The target was a DUF1036 domain-containing protein from Rhodobacterales.

Target sequence: MGAATFFAIATPGAAIASLSLCNQSYDVLNIAIAEPHGAEFVTSGWWRVAPNQCATLRPEALQARYYYIFAADVFGNEALPGSTPMCIATGKFEIEGQQDCLIRGYLDARFYEIDTQQQDNWTVFVAPRP

Starting nanobody, numbered sequentially along the chain: EVQLVESGGGLVQPGGSLRLSCAASGGTISNSLMGWFRQAPGKEREFVAAIVTGSGNTAYADSVKGRFTISADNSKNTAYLQMNSLKPEDTAVYYCAKNRENKYGDWGQGTLVTVSS

Backbone model:
């Protein structure tokens, strides 16, 4: 069983700046993120988040306005429909760039865009599918 | 670890067609990334085509777009490369590959395609 664990580093008396995801669906979710690093995106995976759990995806203050999240249940159904293609892989991964995924031996997936509005802390909630 | 065996290579005249097969055993190609690569004598191995067997998403090298078609039949555990309008520059050993973790990690031994008059 994949349990969501808070990975944020907390100090006494200080708020933790972070990108977090809370799974309010009924399914265990596999999560990947994409974030800008210079002129390119880097995608990372996987976080496994059980129903009614939250996970810290980035424990540091957010440096960018736009982040991207891919969320799918254990059957591969999208839980957070998106339109931005990025590269993923079946194992643990950190992939630079979003071009030529299949040529490089990666899979592709459509990521959901998160506009953090320049906040240094953001939480994404994934609701049950209709 | 999946074993991959290519077949269907041979000698063909320019403008001709061949269909390559890549039969897999020891594992399934379902929900996999399957690819074809080729290597001509004295050259580095180059990408030809790839397919995600679940979604059907494909990618092709520019040099083969419109002439080659990759496909997969999950029930036969086999990927295919239909090669049409063949040119002498298509002469190479063709290798089938399947993803393992984060890269093309399972490879066949290759099948030779010679395009010559």
């Amino acid at each position: 069983m994949g349990a969501a664990t808070f990975f944020a580093i907390a100090t006494p008396g200080a708020a933790i700046a972070s990108l977090s995801l809370c799974n309010q669906s009924y399914d265990v979710l596999n999560i990947a993120i994409a974030e800008p690093h210079g002129a390119e995106f880097v995608t990372s995976g996987w976080w496994r988040v059980a129903p009614n759990q939250c996970a810290t995806l980035r424990p540091e203050a957010l440096q960018a306005r736009y982040y991207y999240i891919f969320a799918a249940d254990v059957f591969g159904n999208e839980a957070l429909p998106g339109s931005t293609p990025m590269c993923i892989a079946t194992g643990k991964f950190e992939i630079e760039g979003q071009q030529d995924c299949l040529i490089r031996g990666y899979l592709d997936a459509r990521f959901y865009e998160i506009d953090t509005q320049q906040q240094d802390n953001w939480t994404v909630f994934v609701a049950p599918r209709p | 670890e999946v074993q991959l065996v290519e077949s269907g290579g041979g000698l063909v005249q320019p403008g001709g067609s061949l269909r390559l097969s890549c039969a897999a055993s020891g594992g399934t190609i379902s929900n996999s990334l399957m690819g074809w690569f080729r290597q001509a004598p004295g050259k580095e191995r180059e990408f030809v085509a790839a397919i995600v067997t679940g979604s059907g998403n494909t990618a092709y090298a520019d040099s083969v777009k419109g002439r080659f078609t990759i496909s997969a039949d999950n029930s036969k555990n086999t990927a295919y490369l239909q090669m049409n309008s063949l040119k002498p520059e298509d002469t190479a050993v063709y290798y089938c590959a399947k993803n393992r973790e984060n890269k093309y990690g399972d490879w066949g031994q290759g099948t030779l395609v010679t395009v010559s008059s």

Every structure and every effect on binding described here came from computation, and none was measured experimentally.

## Step 1: A50T

The change A50T, in the binder's CDR2, was predicted to be strongly deleterious. The alanine had rested against target L102, whereas the threonine variant could not be placed reliably on the target. A β-branched side chain may have been too bulky for this space. The starting design remained the baseline.

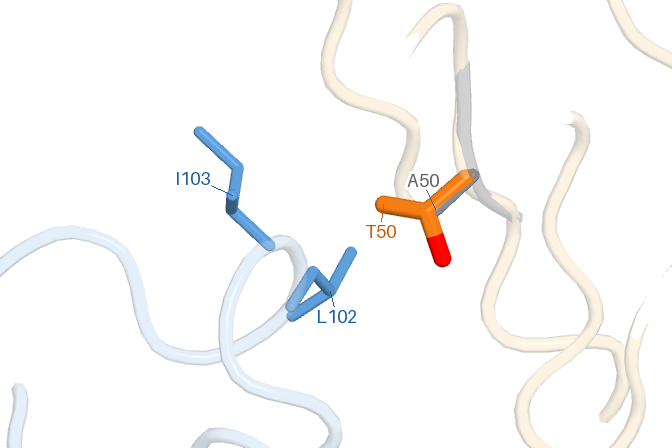
A50T overlaid on the baseline pose, with the old side chain in gray, the new one in orange and target L102 and I103 in blue. Dashes in these pictures mark polar contacts in a single prediction; the text counts only contacts that most of the models share.

## Step 2: N99W+Y104G

In CDR3, N99W+Y104G was predicted to be severely damaging. Binder N99 had only grazed target T90 and G105, but Y104 had hydrogen-bonded to the backbone of target L102 and lain against G105. No convincing complex emerged, which could reflect the loss of the tyrosine, the bulk of the tryptophan or both.

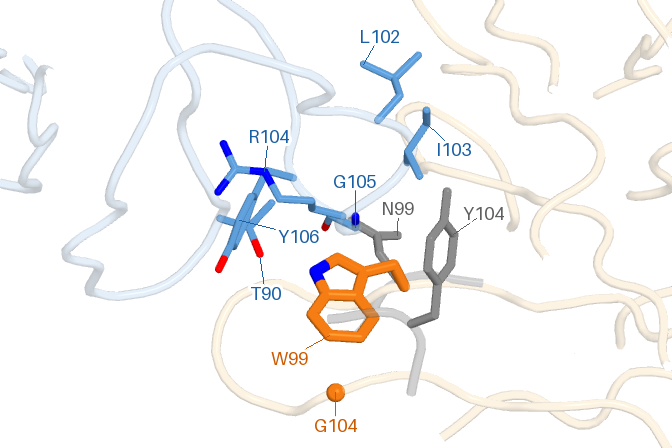
N99W+Y104G overlaid on the baseline pose, beside target T90 and L102 to Y106.

## Step 3: N57Q+R100S

The pair N57Q+R100S was predicted to be beneficial and became the baseline. In CDR2, Q57 kept the asparagine's hydrogen bond to target D108, and its longer side chain also reached target L102. In CDR3, R100 had made no stable contact, whereas the backbone of S100 bonded to target T90.

Nearby, binder E101 gained main-chain hydrogen bonds with target T90 and G91, and Y104 settled against target R104, although N102 lost its contacts with target A89 and K92. The smaller residue at position 100 may have let the loops approach each other, but neither change was tested alone.

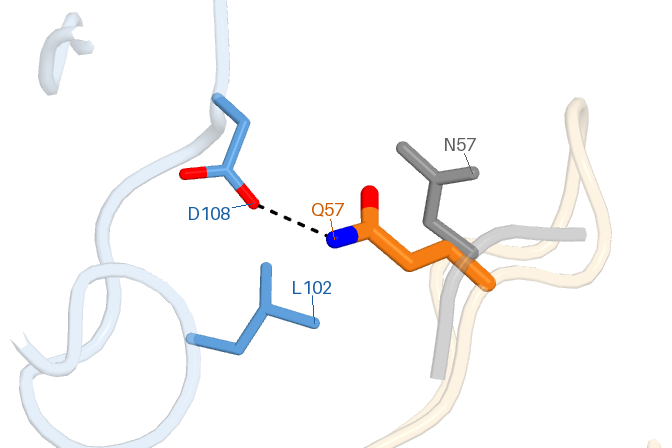
N57Q with target L102 and D108.

## Step 4: T58V+Y104V

A strongly deleterious effect was predicted for T58V+Y104V. Binder T58 had scarcely met target L102, while Y104 had bonded to that residue's backbone and covered target R104 and G105. The variant had no dependable binding mode. Valine lacks the reach and hydroxyl of tyrosine, making Y104V the likelier cause.

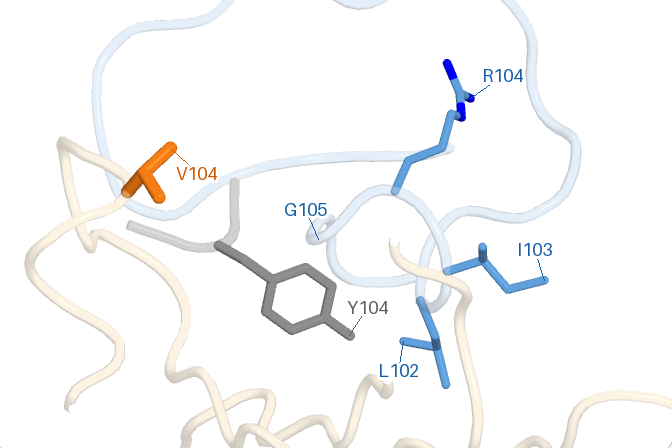
Y104V overlaid on the baseline pose, beside target L102 to G105.

## Step 5: Y104L

On its own, Y104L was predicted to be highly damaging, and the binder could no longer be positioned with confidence. Leucine is hydrophobic, but offers neither a hydroxyl for the backbone of target L102 nor a flat ring to lay over target R104 and G105. Hydrophobicity alone therefore appeared insufficient here.

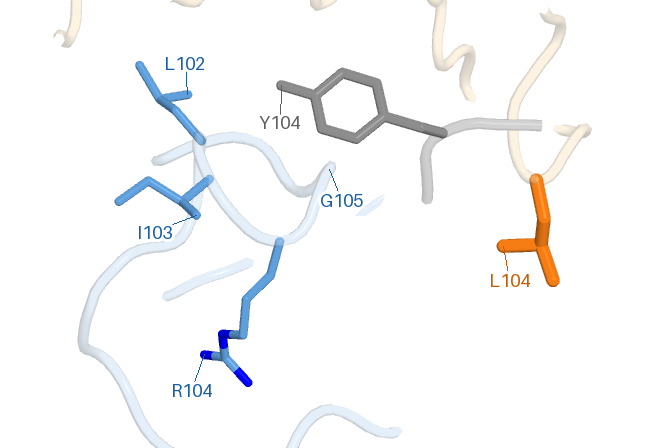
Y104L overlaid on the baseline pose, beside target L102 to G105.

## Step 6: N102I

The CDR3 change N102I was predicted to be strongly deleterious. The asparagine had only brushed target A89, K92, G105 and Y106, so its contacts did not explain why no reliable complex was obtained. Isoleucine may have disfavored a loop conformation accessible to asparagine.

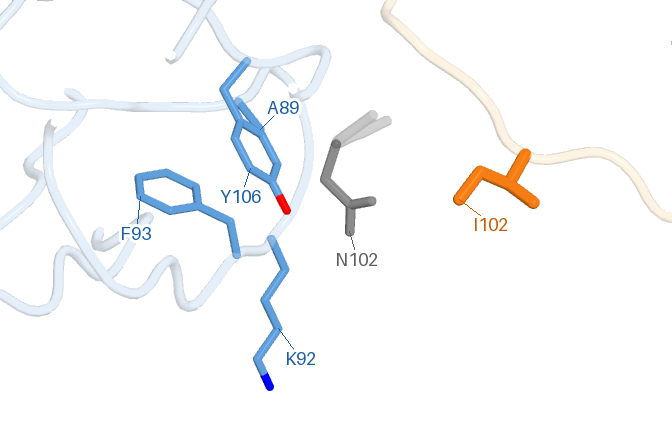
N102I overlaid on the baseline pose, near target A89, K92, F93 and Y106.

## Step 7: A50M+N102Q

Together, A50M+N102Q were predicted to be severely damaging, leaving no credible placement on the target. Both original residues had made only marginal contact in the baseline, A50 with target L102 and N102 with the target loops. Each replacement was longer, so crowding was plausible at either site.

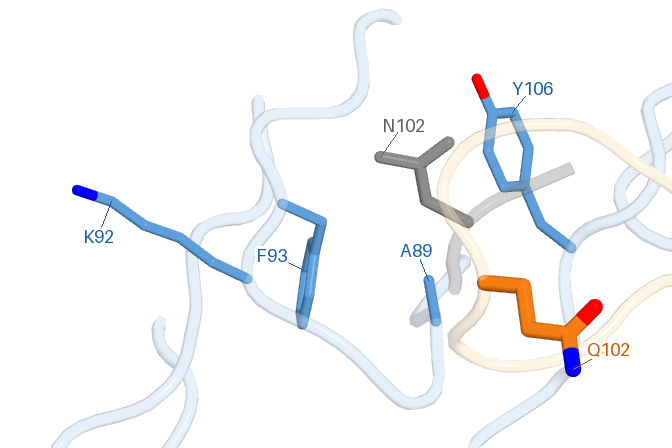
N102Q overlaid on the baseline pose, near target A89, K92, F93 and Y106.

## Step 8: A50H+N99D

The prediction for A50H+N99D was strongly deleterious, and the bound arrangement was uncertain. Histidine introduced a ring where a methyl group had sat near target L102, while aspartate added charge where N99 had skirted target T90 and G105. The result fitted a shortage of room at binder position 50, although N99D may have contributed.

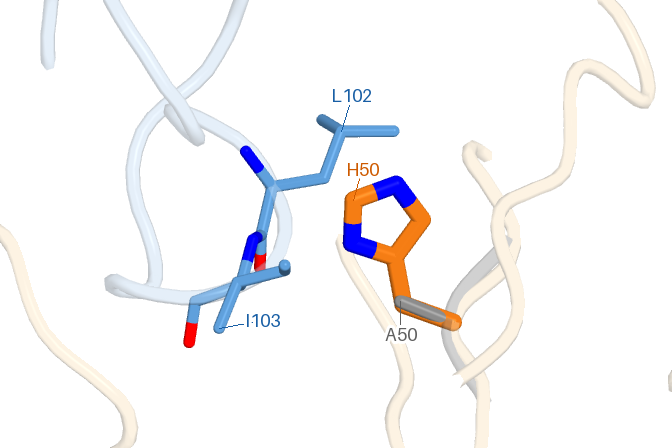
A50H overlaid on the baseline pose, beside target L102 and I103.

## Step 9: L33I+N102P

The combination L33I+N102P was predicted to be deleterious. In CDR1, I33 retained the leucine's contacts with target G105 and Y106 but exchanged L102 for L107. Binder P102 leaned on target Y106 more than the asparagine had, yet S100 and E101 lost their backbone hydrogen bonds to target T90. Proline may have reshaped CDR3 at a cost the new packing did not repay, though the shift at position 33 could also have mattered.

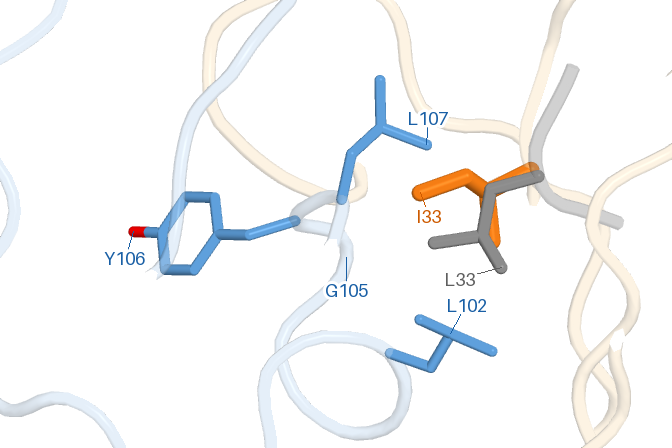
L33I with target L102, G105, Y106 and L107.

## Step 10: S100G

The single change S100G was predicted to be advantageous and joined N57Q in the baseline. Glycine preserved the backbone hydrogen bond to target T90, and binder N102 regained its bond to the backbone of target K92. The serine side chain was thus dispensable in the model, and glycine's conformational freedom probably helped CDR3 fit along the target loop.

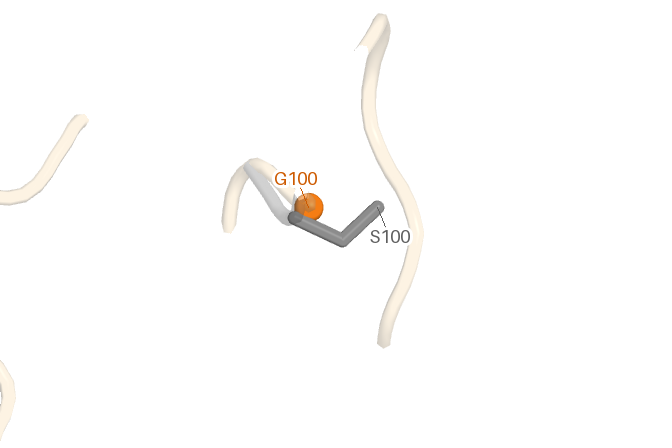
S100G, with no target residue near enough to be drawn.

## Step 11: Q57N+Y104F

Against the new baseline, Q57N+Y104F was predicted to be highly damaging. Binder N57 still bonded to target D108 but no longer reached L102. F104 stayed against target G105 but lost both the contact with R104 and the hydrogen bond to the L102 backbone, and binder E101 ceased to pack against target G91. The missing hydroxyl was a likely contributor, although its effect could not be separated from the reversion at position 57.

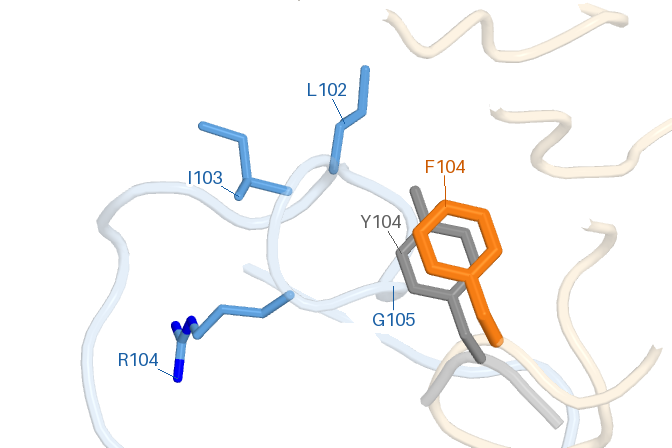
Y104F with target L102, I103, R104 and G105.

## Step 12: V52I+G100Y

V52I+G100Y was predicted to be strongly deleterious. Like valine, I52 touched target L102 and L107, but Y100 made no lasting contact where glycine had bonded to target T90. Binder E101 lost its main-chain pairing with target T90 and G91, and Q57 its packing against target L102. New contacts from binder A50 to target L102, and from N102 to target A89 and G91, did not compensate. The tyrosine's bulk had probably displaced CDR3, though V52I may have disturbed CDR2 as well.

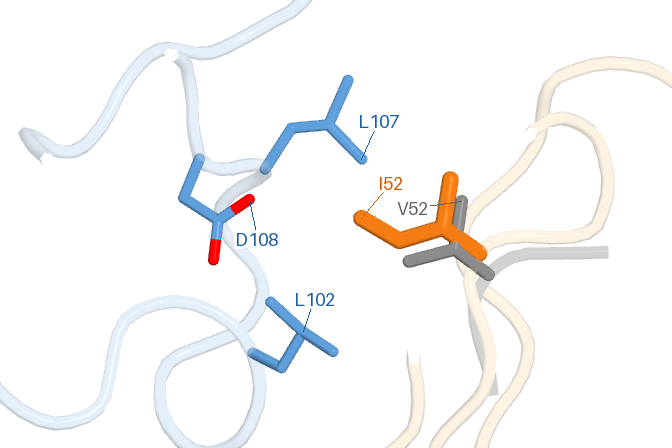
V52I with target L102, L107 and D108.

## Step 13: T58E+K103L

A severely damaging effect was predicted for T58E+K103L, which yielded no trustworthy complex. Binder T58 had been at the fringe of target L102, whereas K103 had lain against target Y106. Either the added carboxylate or the loss of the lysine could have been responsible.

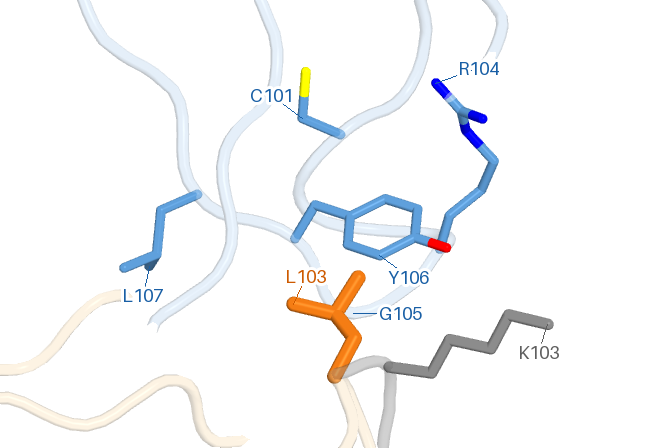
K103L overlaid on the baseline pose, near target C101 and R104 to L107.

## Step 14: K103L

In isolation, K103L was also predicted to be strongly deleterious, so it sufficed to leave the binding mode unresolved without T58E. Lysine's long, flexible chain and positive charge may have suited the aromatic ring of target Y106 better than a branched, neutral leucine.

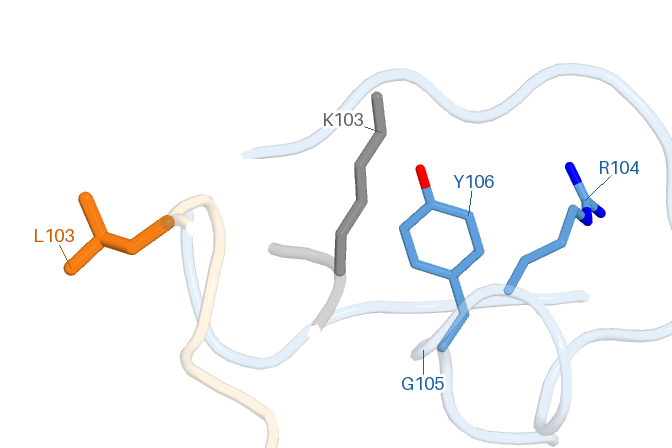
K103L overlaid on the baseline pose, near target R104, G105 and Y106.

## Step 15: K103P+Y104W

The adjacent changes K103P+Y104W were predicted to be damaging. P103 kept the lysine's contact with target Y106 and added G105. W104 remained on target G105 but left R104, and bonded to the backbone of target I103 instead of L102. Meanwhile, binder G100 lost its bond to target T90, and E101 its main-chain pairing with T90 and G91. The new residues seemed to be accommodated locally at the expense of the preceding part of CDR3.

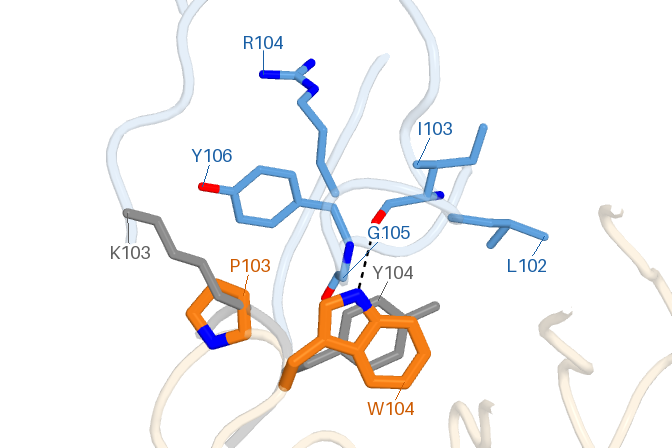
K103P+Y104W with target L102 to Y106.

## The resulting design and the target's preferences

The best design was that of step 10, which carried N57Q+R100G relative to the start. Together these changes were predicted to be strongly beneficial, although confidence in the modelled interface was moderate.

Final sequence: EVQLVESGGGLVQPGGSLRLSCAASGGTISNSLMGWFRQAPGKEREFVAAIVTGSGQTAYADSVKGRFTISADNSKNTAYLQMNSLKPEDTAVYYCAKNGENKYGDWGQGTLVTVSS

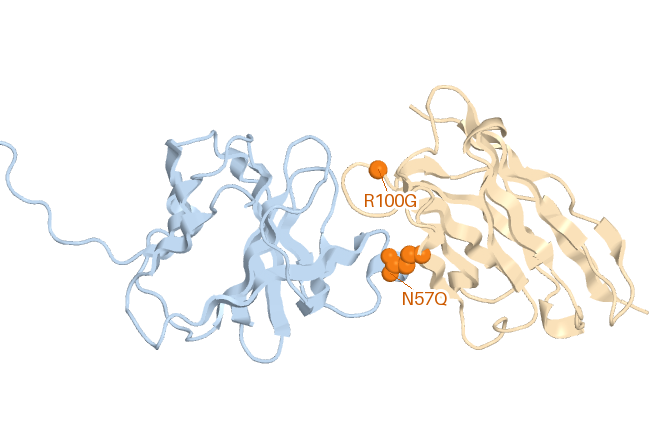
The whole final complex, with the target in pale blue, the binder in pale orange and side chains that differ from the start as orange spheres.

The predictions favored a binder that surrounded the target's helical L102 with L33, V52, A59 and the chain of Q57, while framework F47 met target I103 and Q57 bonded to target D108. They also favored tyrosine at binder position 104, which offered a ring for target R104 and G105 and a hydroxyl for the L102 backbone. Every variant that replaced it fared worse, although only leucine was tested alone.

In the rest of CDR3, the preferred arrangement relied largely on backbone hydrogen bonds to the target loop from T90 to K92. It was best served by glycine at position 100, followed by E101, a small polar asparagine at 102 and a lysine at 103 against target Y106. The predictions argued against enlarging A50 and against branched hydrophobic residues at binder positions 102 to 104. Less directly, because the evidence came from paired changes, they disfavored bulk at 100 and proline at 102 or 103, where variants gained packing but gave up backbone hydrogen bonds.